Nanobody design against the YcgL domain protein APJL_0712

Target, APJL_0712 from Actinobacillus pleuropneumoniae serotype 3: MSTHLCAIYKSPKREGMFLYVAKRDQFDSVPEALRQMFGKPQFVMLFNLNGEKQLKRSKNEEVLQAIQTQGFFLQMPPPPENLLKTFLEQNRGEA

Starting binder, a 126-residue nanobody: EVQLVESGGGVVQPGGSLRLSCAASGFTGPVLLEYWYRQAAGIERELIASITLYGGPDYVDSVKGRFTISRDNSENTMYLQMNSLRAEDTGLYYCARLASRRSGGGYSILRFFDYWGQGTLVTVSS

Folding the sequences together gives this model.
Amino acid sequence: MSTHLCAIYKSPKREGMFLYVAKRDQFDSVPEALRQMFGKPQFVMLFNLNGEKQLKRSKNEEVLQAIQTQGFFLQMPPPPENLLKTFLEQNRGEA
Amino acid sequence: EVQLVESGGGVVQPGGSLRLSCAASGFTGPVLLEYWYRQAAGIERELIASITLYGGPDYVDSVKGRFTISRDNSENTMYLQMNSLRAEDTGLYYCARLASRRSGGGYSILRFFDYWGQGTLVTVSS
């Protein structure tokens, strides 16, 4: 049984935003602009993506794929109400 | 094909102002982050300002209070207003995006790619 651990960090600047990386404290694959937006990562836990437990707001398989292909996974909170309104206005009138 | 095209660079005296523009085209997927780098000769490029769907803007300390990043969603254009320019602000300014090629789907399953323009030159000299 192979183990696919990831390290999960929360953002001090963006409530509800979490960053997943393959190895603890290894952020080389995360673009600099994203690291600056995220702020100083605050360690939460190690998580086994191949284990029996599932993440509550993301699928383990999707997180693993993102880490394997781009080196990280970013879990984003729902858009704020004002941004949702702006988004709907930008998409008005077309399907 | 995606494009980012910077404009608005030039020569200006210390204390002067410039407004840079970044016109984007060809992007069909969600944009997570839009930002500006600058690069002086012989120095590694420096991230100076960014804006995201989830808030912002963010600035490095050296430009905070002098530079303002903004965007016009209707024109798919990002701006950098640069005031109180100093000699150390001289450099090549690049706009960039962290964006997905794939439209649709949830944000949590998108792959994001870095896209950069070719730069616009800002020179601050007396």

The site on the target included a strand and its flanking loops (F72 to P79), a largely nonpolar patch (P31, A33, L34, M37) and a helix bearing L83, L84 and F87. Polar groups came from R14, R57, E62 and Q70. All structures and binding outcomes here were computed predictions, not measurements. Numbering is sequential along each chain and follows no antibody scheme.

1. G104S/L110V changed CDR3 of the starting binder, which had no reliable pose from which to read contacts. The candidate was predicted to perform like the parent sequence. Neither the added hydroxyl nor the shorter aliphatic side chain could be placed with confidence, and the changes were dropped.

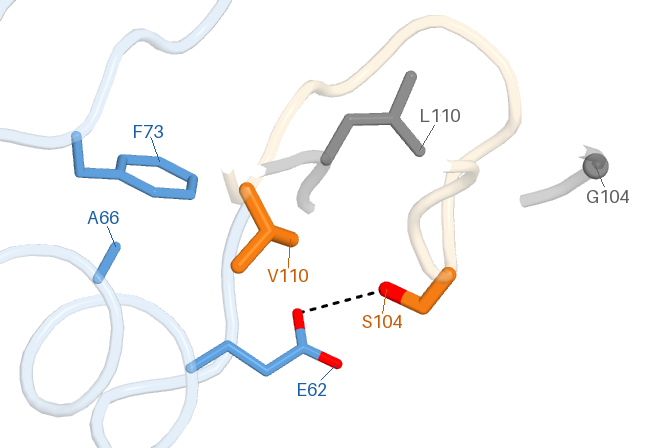
G104S/L110V near target E62, A66 and F73, with the old binder laid onto the new pose (old side chains gray, new ones orange, target residues blue). In every panel, a dashed line is a polar contact in that particular model; the text counts only contacts that most of the models share.

2. Y35W/G56Q/D58Y/I109R altered all three CDRs, again at residues with no known partners. The set was neutral for predicted binding and was not kept. W35 lay against target P31 and A33, and Y58 against target Q36, while Q56 found no lasting partner. R109 touched target R57 and S58 and hydrogen-bonded to the R57 backbone. These plausible contacts did not explain the absence of a gain.

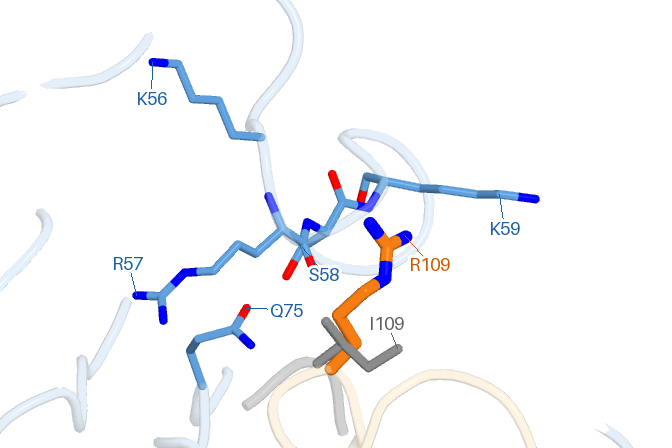
I109R beside target R57, S58 and Q75, with the old binder laid onto the new pose.

3. T52D/S108N/I109V/F112T replaced CDR2 and CDR3 residues whose contacts were likewise undefined. With these changes in the binder, predicted affinity held level. The pose remained too uncertain to interpret, and the starting binder stayed the parent sequence.

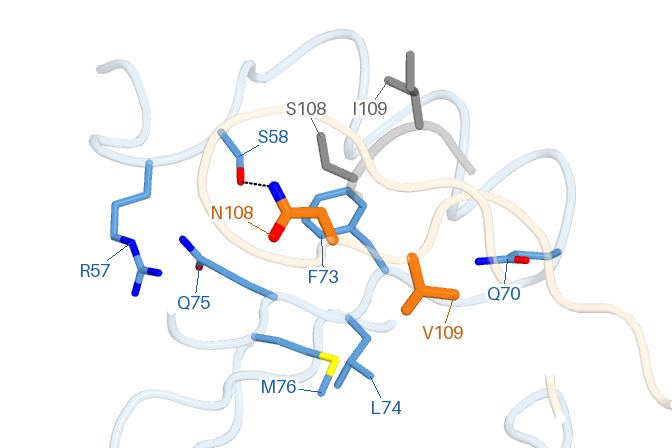
S108N/I109V near target R57 and F73 to M76, with the old binder laid onto the new pose.

4. L33I/R102L/G105N/F112V changed CDR1 and CDR3 of the same unplaced binder. Against the parent sequence, this candidate won on predicted affinity and replaced it. A defined pose emerged, with I33 on target A33, L34 and M37, and L102 on target F87. N105 hydrogen-bonded to the backbone of target R57, while V112 rested on target F72 and bonded to Q70 through its own backbone. Matching aliphatic side chains to nonpolar patches probably helped, although this comparison could not separate the four changes.

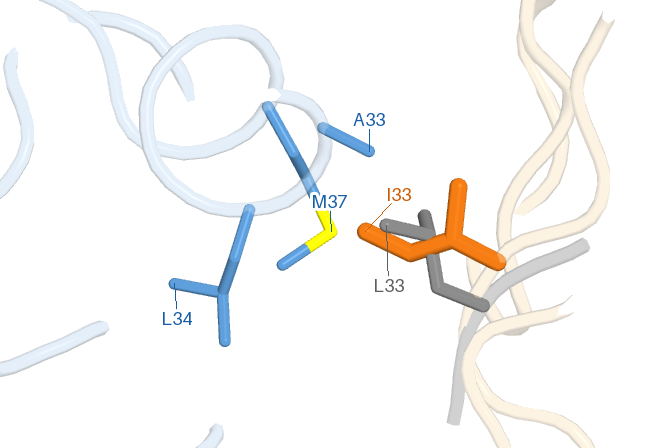
L33I with target A33, L34 and M37.

5. L110V shortened a CDR3 leucine that had leaned on target E62. The prediction put it roughly on par with the parent sequence, which was retained. V110 only grazed target A66, Q70 and F73. Elsewhere, binder P30 and L102 left target F87, while binder F27 and T28 reached target R92. These exchanges may have cancelled out, or the leucine's contact may have mattered little.

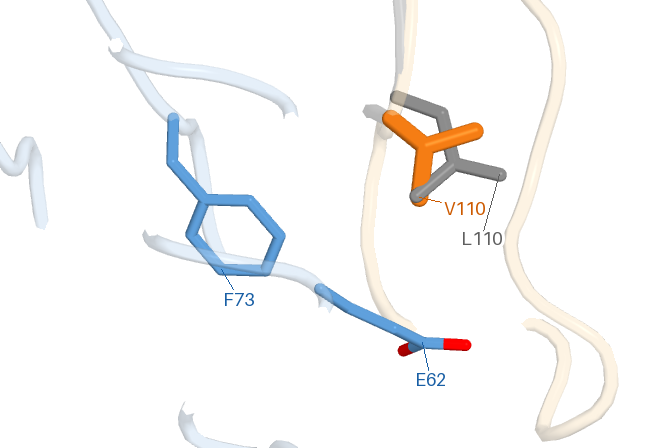
L110V with target E62 and F73.

6. D58N/I109V neutralized a CDR2 aspartate that had formed a salt bridge with target R14. It also trimmed a CDR3 isoleucine that had touched target L74 and M76 and paired backbone to backbone with L74. The candidate was predicted to outperform the parent sequence by a wide margin and was carried forward. V109 preserved the isoleucine's contacts, and N58 had no consistent partner. Binder L47 reached target Q36, and binder L102 moved from target F87 to M76. A smaller side chain may have let CDR3 settle against the strand, but the contacts did not explain so large a gain, and neither change was isolated.

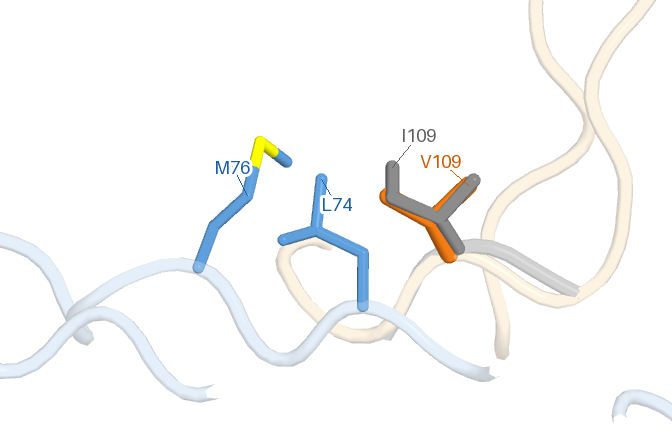
I109V with target L74 and M76.

7. S103R/V109M enlarged a CDR3 serine that had brushed target E62 and the valine paired with target L74. This amounted to a large downgrade in predicted binding and was discarded. R103 formed a salt bridge with target E62, but the pose shifted. M109 lay among target F18, R57, Q75 and M76 without the backbone bond to L74, and binder T52 left target M37. Methionine, longer than valine and unbranched, may have disrupted the strand pairing at a cost the salt bridge could not repay.

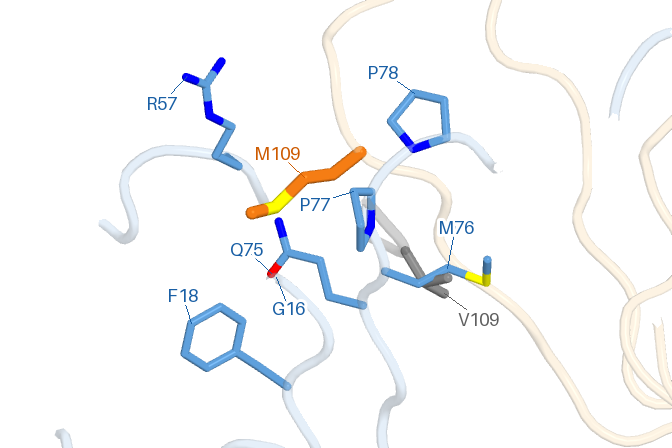
V109M among target F18, R57, Q75 and M76, with the old binder laid onto the new pose.

8. T52V/Y107N/S108R/V112S changed a CDR2 threonine on target M37 and three CDR3 residues. Y107 had covered target M76 to P79, S108 had engaged target F73 and Q75, and V112 had met target Q70 and F72. With these changes, predicted affinity fell sharply, so the parent sequence stood. N107 kept the backbone pairing with target M76 but lost the prolines, and S112 bonded to target Q70 but left F72. R108 gained a salt bridge to target E62 while approaching the like charge of K59, and V52 touched target R14 and M37. Lost nonpolar packing in CDR3 was a likely cause, perhaps compounded by repulsion.

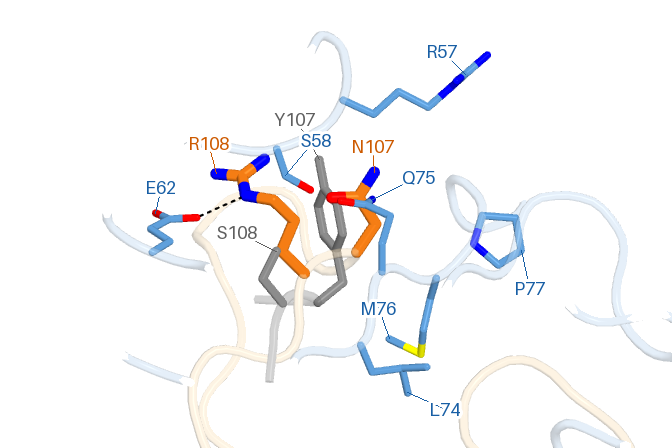
Y107N/S108R with target R57, S58, E62 and L74 to P77.

9. I33L restored the original CDR1 leucine where isoleucine had contacted target A33, L34 and M37. The candidate lost to the parent sequence on predicted affinity and was set aside. L33 touched the same residues, but binder L47, Y54 and L98 lost their respective contacts with target Q36, M17 and P31, while new contacts formed elsewhere. This single change showed a preference for isoleucine, possibly because branching nearer the backbone seated the surrounding interface better.

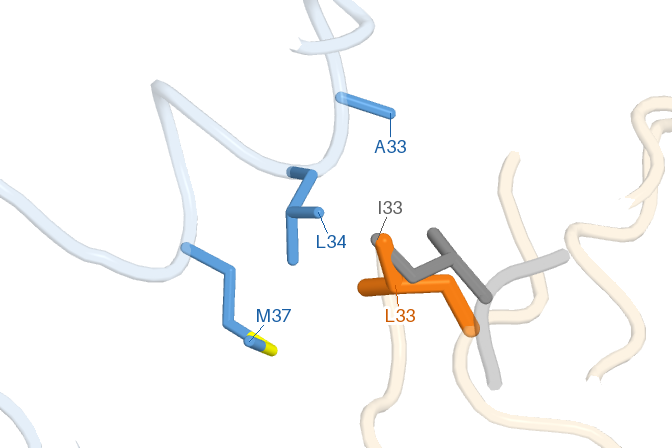
I33L with target A33, L34 and M37.

10. Y35I/L102W/Y107M/V112L replaced binder residues that had rested, respectively, on target A33, M76, the M76 to P79 stretch and F72. The prediction was for a far poorer binder than the parent sequence, and the set was rejected. No dependable pose remained to show why. All the replacements were hydrophobic, which suggested that shape mattered as well as nonpolar character.

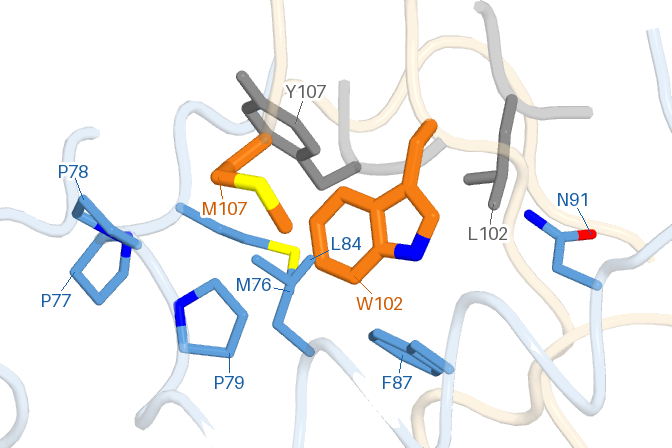
L102W/Y107M with target M76 to P79, L84 and F87.

11. I33W/V112Y put aromatic rings where isoleucine had met target A33, L34 and M37 and valine had met target Q70 and F72. The binder bearing them was predicted to underperform the parent sequence severely and was not kept. It could no longer be placed reliably on the target. One or both rings may have been too bulky for surfaces that had accommodated compact, branched side chains.

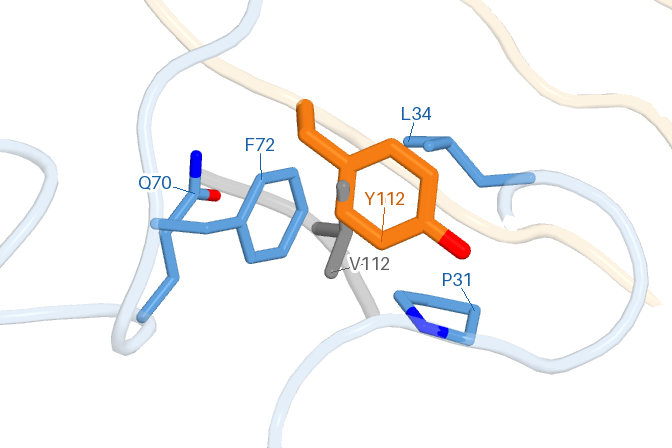
V112Y with target P31, L34, Q70 and F72.

12. I33V/N58D/S108N/L110T changed the isoleucine on the target's A33 patch, the unpartnered asparagine, the serine on target F73 and Q75, and the leucine on target E62. The set was a slight downgrade to predicted binding and was dropped. V33 reached only target A33, and D58 skimmed target R14 without restoring the salt bridge. N108 kept the serine's contacts and bonded to the backbone of target R57, which binder N105 released. The T110 backbone bonded to target Q70. Reduced packing at binder position 33 may have been partly offset by the new bonds.

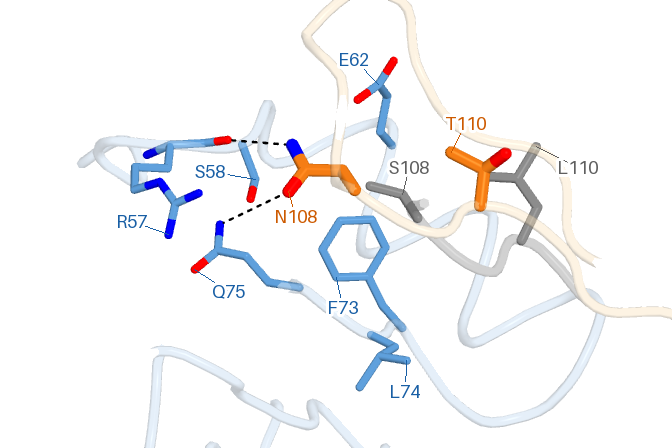
S108N/L110T with target R57, E62, F73 and Q75.

13. I33L/L53I/S103G/L110T altered the same CDR1 isoleucine, a CDR2 leucine on target M76, and two CDR3 residues beside target E62. With these in place, predicted affinity fell, and the parent sequence was retained. L33 stayed on target A33, L34 and M37, while I53 lay against target P79, L83 and F87. G103 and T110 remained near target E62, with T110 adding a backbone bond to Q70. Binder L102 and Y107 lost their packing against target M76. I33L, unfavorable alone in candidate 9, could have accounted for the decline, leaving the other changes unresolved.

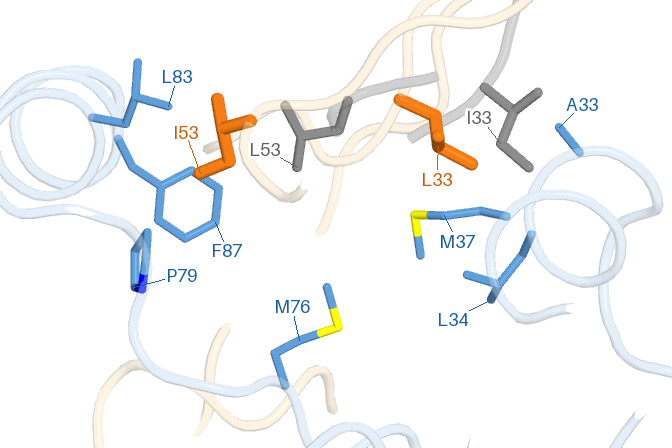
I33L/L53I with target A33, L34, M37, M76, P79, L83 and F87.

14. T52I replaced the CDR2 threonine that had touched target M37. Against the parent sequence, the candidate won on predicted affinity and was adopted. I52 contacted both M37 and R14 of the target. Binder P30 and L53 gained target F87, and binder Y54 exchanged target M17 and P77 for P79. The larger, nonpolar side chain probably fitted better against the methionine and the arginine's aliphatic stem. Valine had reached the same residues in candidate 8, where the accompanying changes could have hidden any benefit.

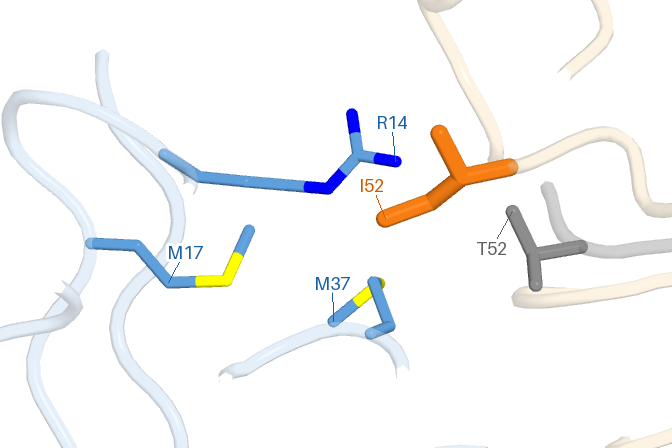
T52I with target R14, M17 and M37.

Candidate 14 was the best overall, carrying L33I/T52I/D58N/R102L/G105N/I109V/F112V. It had a confidently modelled interface and was predicted to bind far better than the starting nanobody.

Final binder: EVQLVESGGGVVQPGGSLRLSCAASGFTGPVLIEYWYRQAAGIERELIASIILYGGPNYVDSVKGRFTISRDNSENTMYLQMNSLRAEDTGLYYCARLASRLSGNGYSVLRVFDYWGQGTLVTVSS

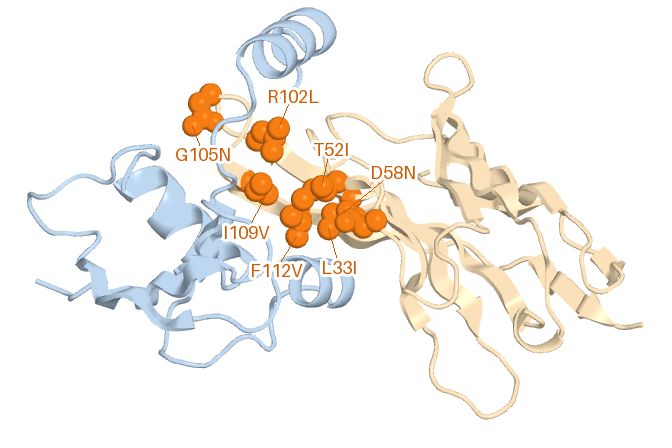
The whole final complex, with the target pale blue, the binder pale orange and side chains that differ from the start as orange spheres.

For this target, the predictions favored a CDR3 held along the strand by backbone hydrogen bonds, from binder Y107 to target M76, V109 to L74 and V112 to Q70. The preferred binder had an aromatic ring at 107 over the target's prolines, a small polar residue at 108, and compact valines at 109 and 112. Binder N105 added a bond to the backbone of target R57. These preferences were inferred from grouped changes.

Single changes supported isoleucine over leucine at binder position 33 and over threonine at 52, both beside target M37, and showed that 110 tolerated valine. Binder P30, L53, Y54 and L102 supplied nonpolar cover for target F87, and position 58 needed no negative charge. The predictions disfavored sets that put bulky rings at 33 and 112, lengthened 109, removed the ring at 107, or gained a salt bridge to target E62 while giving up strand pairing or nonpolar packing.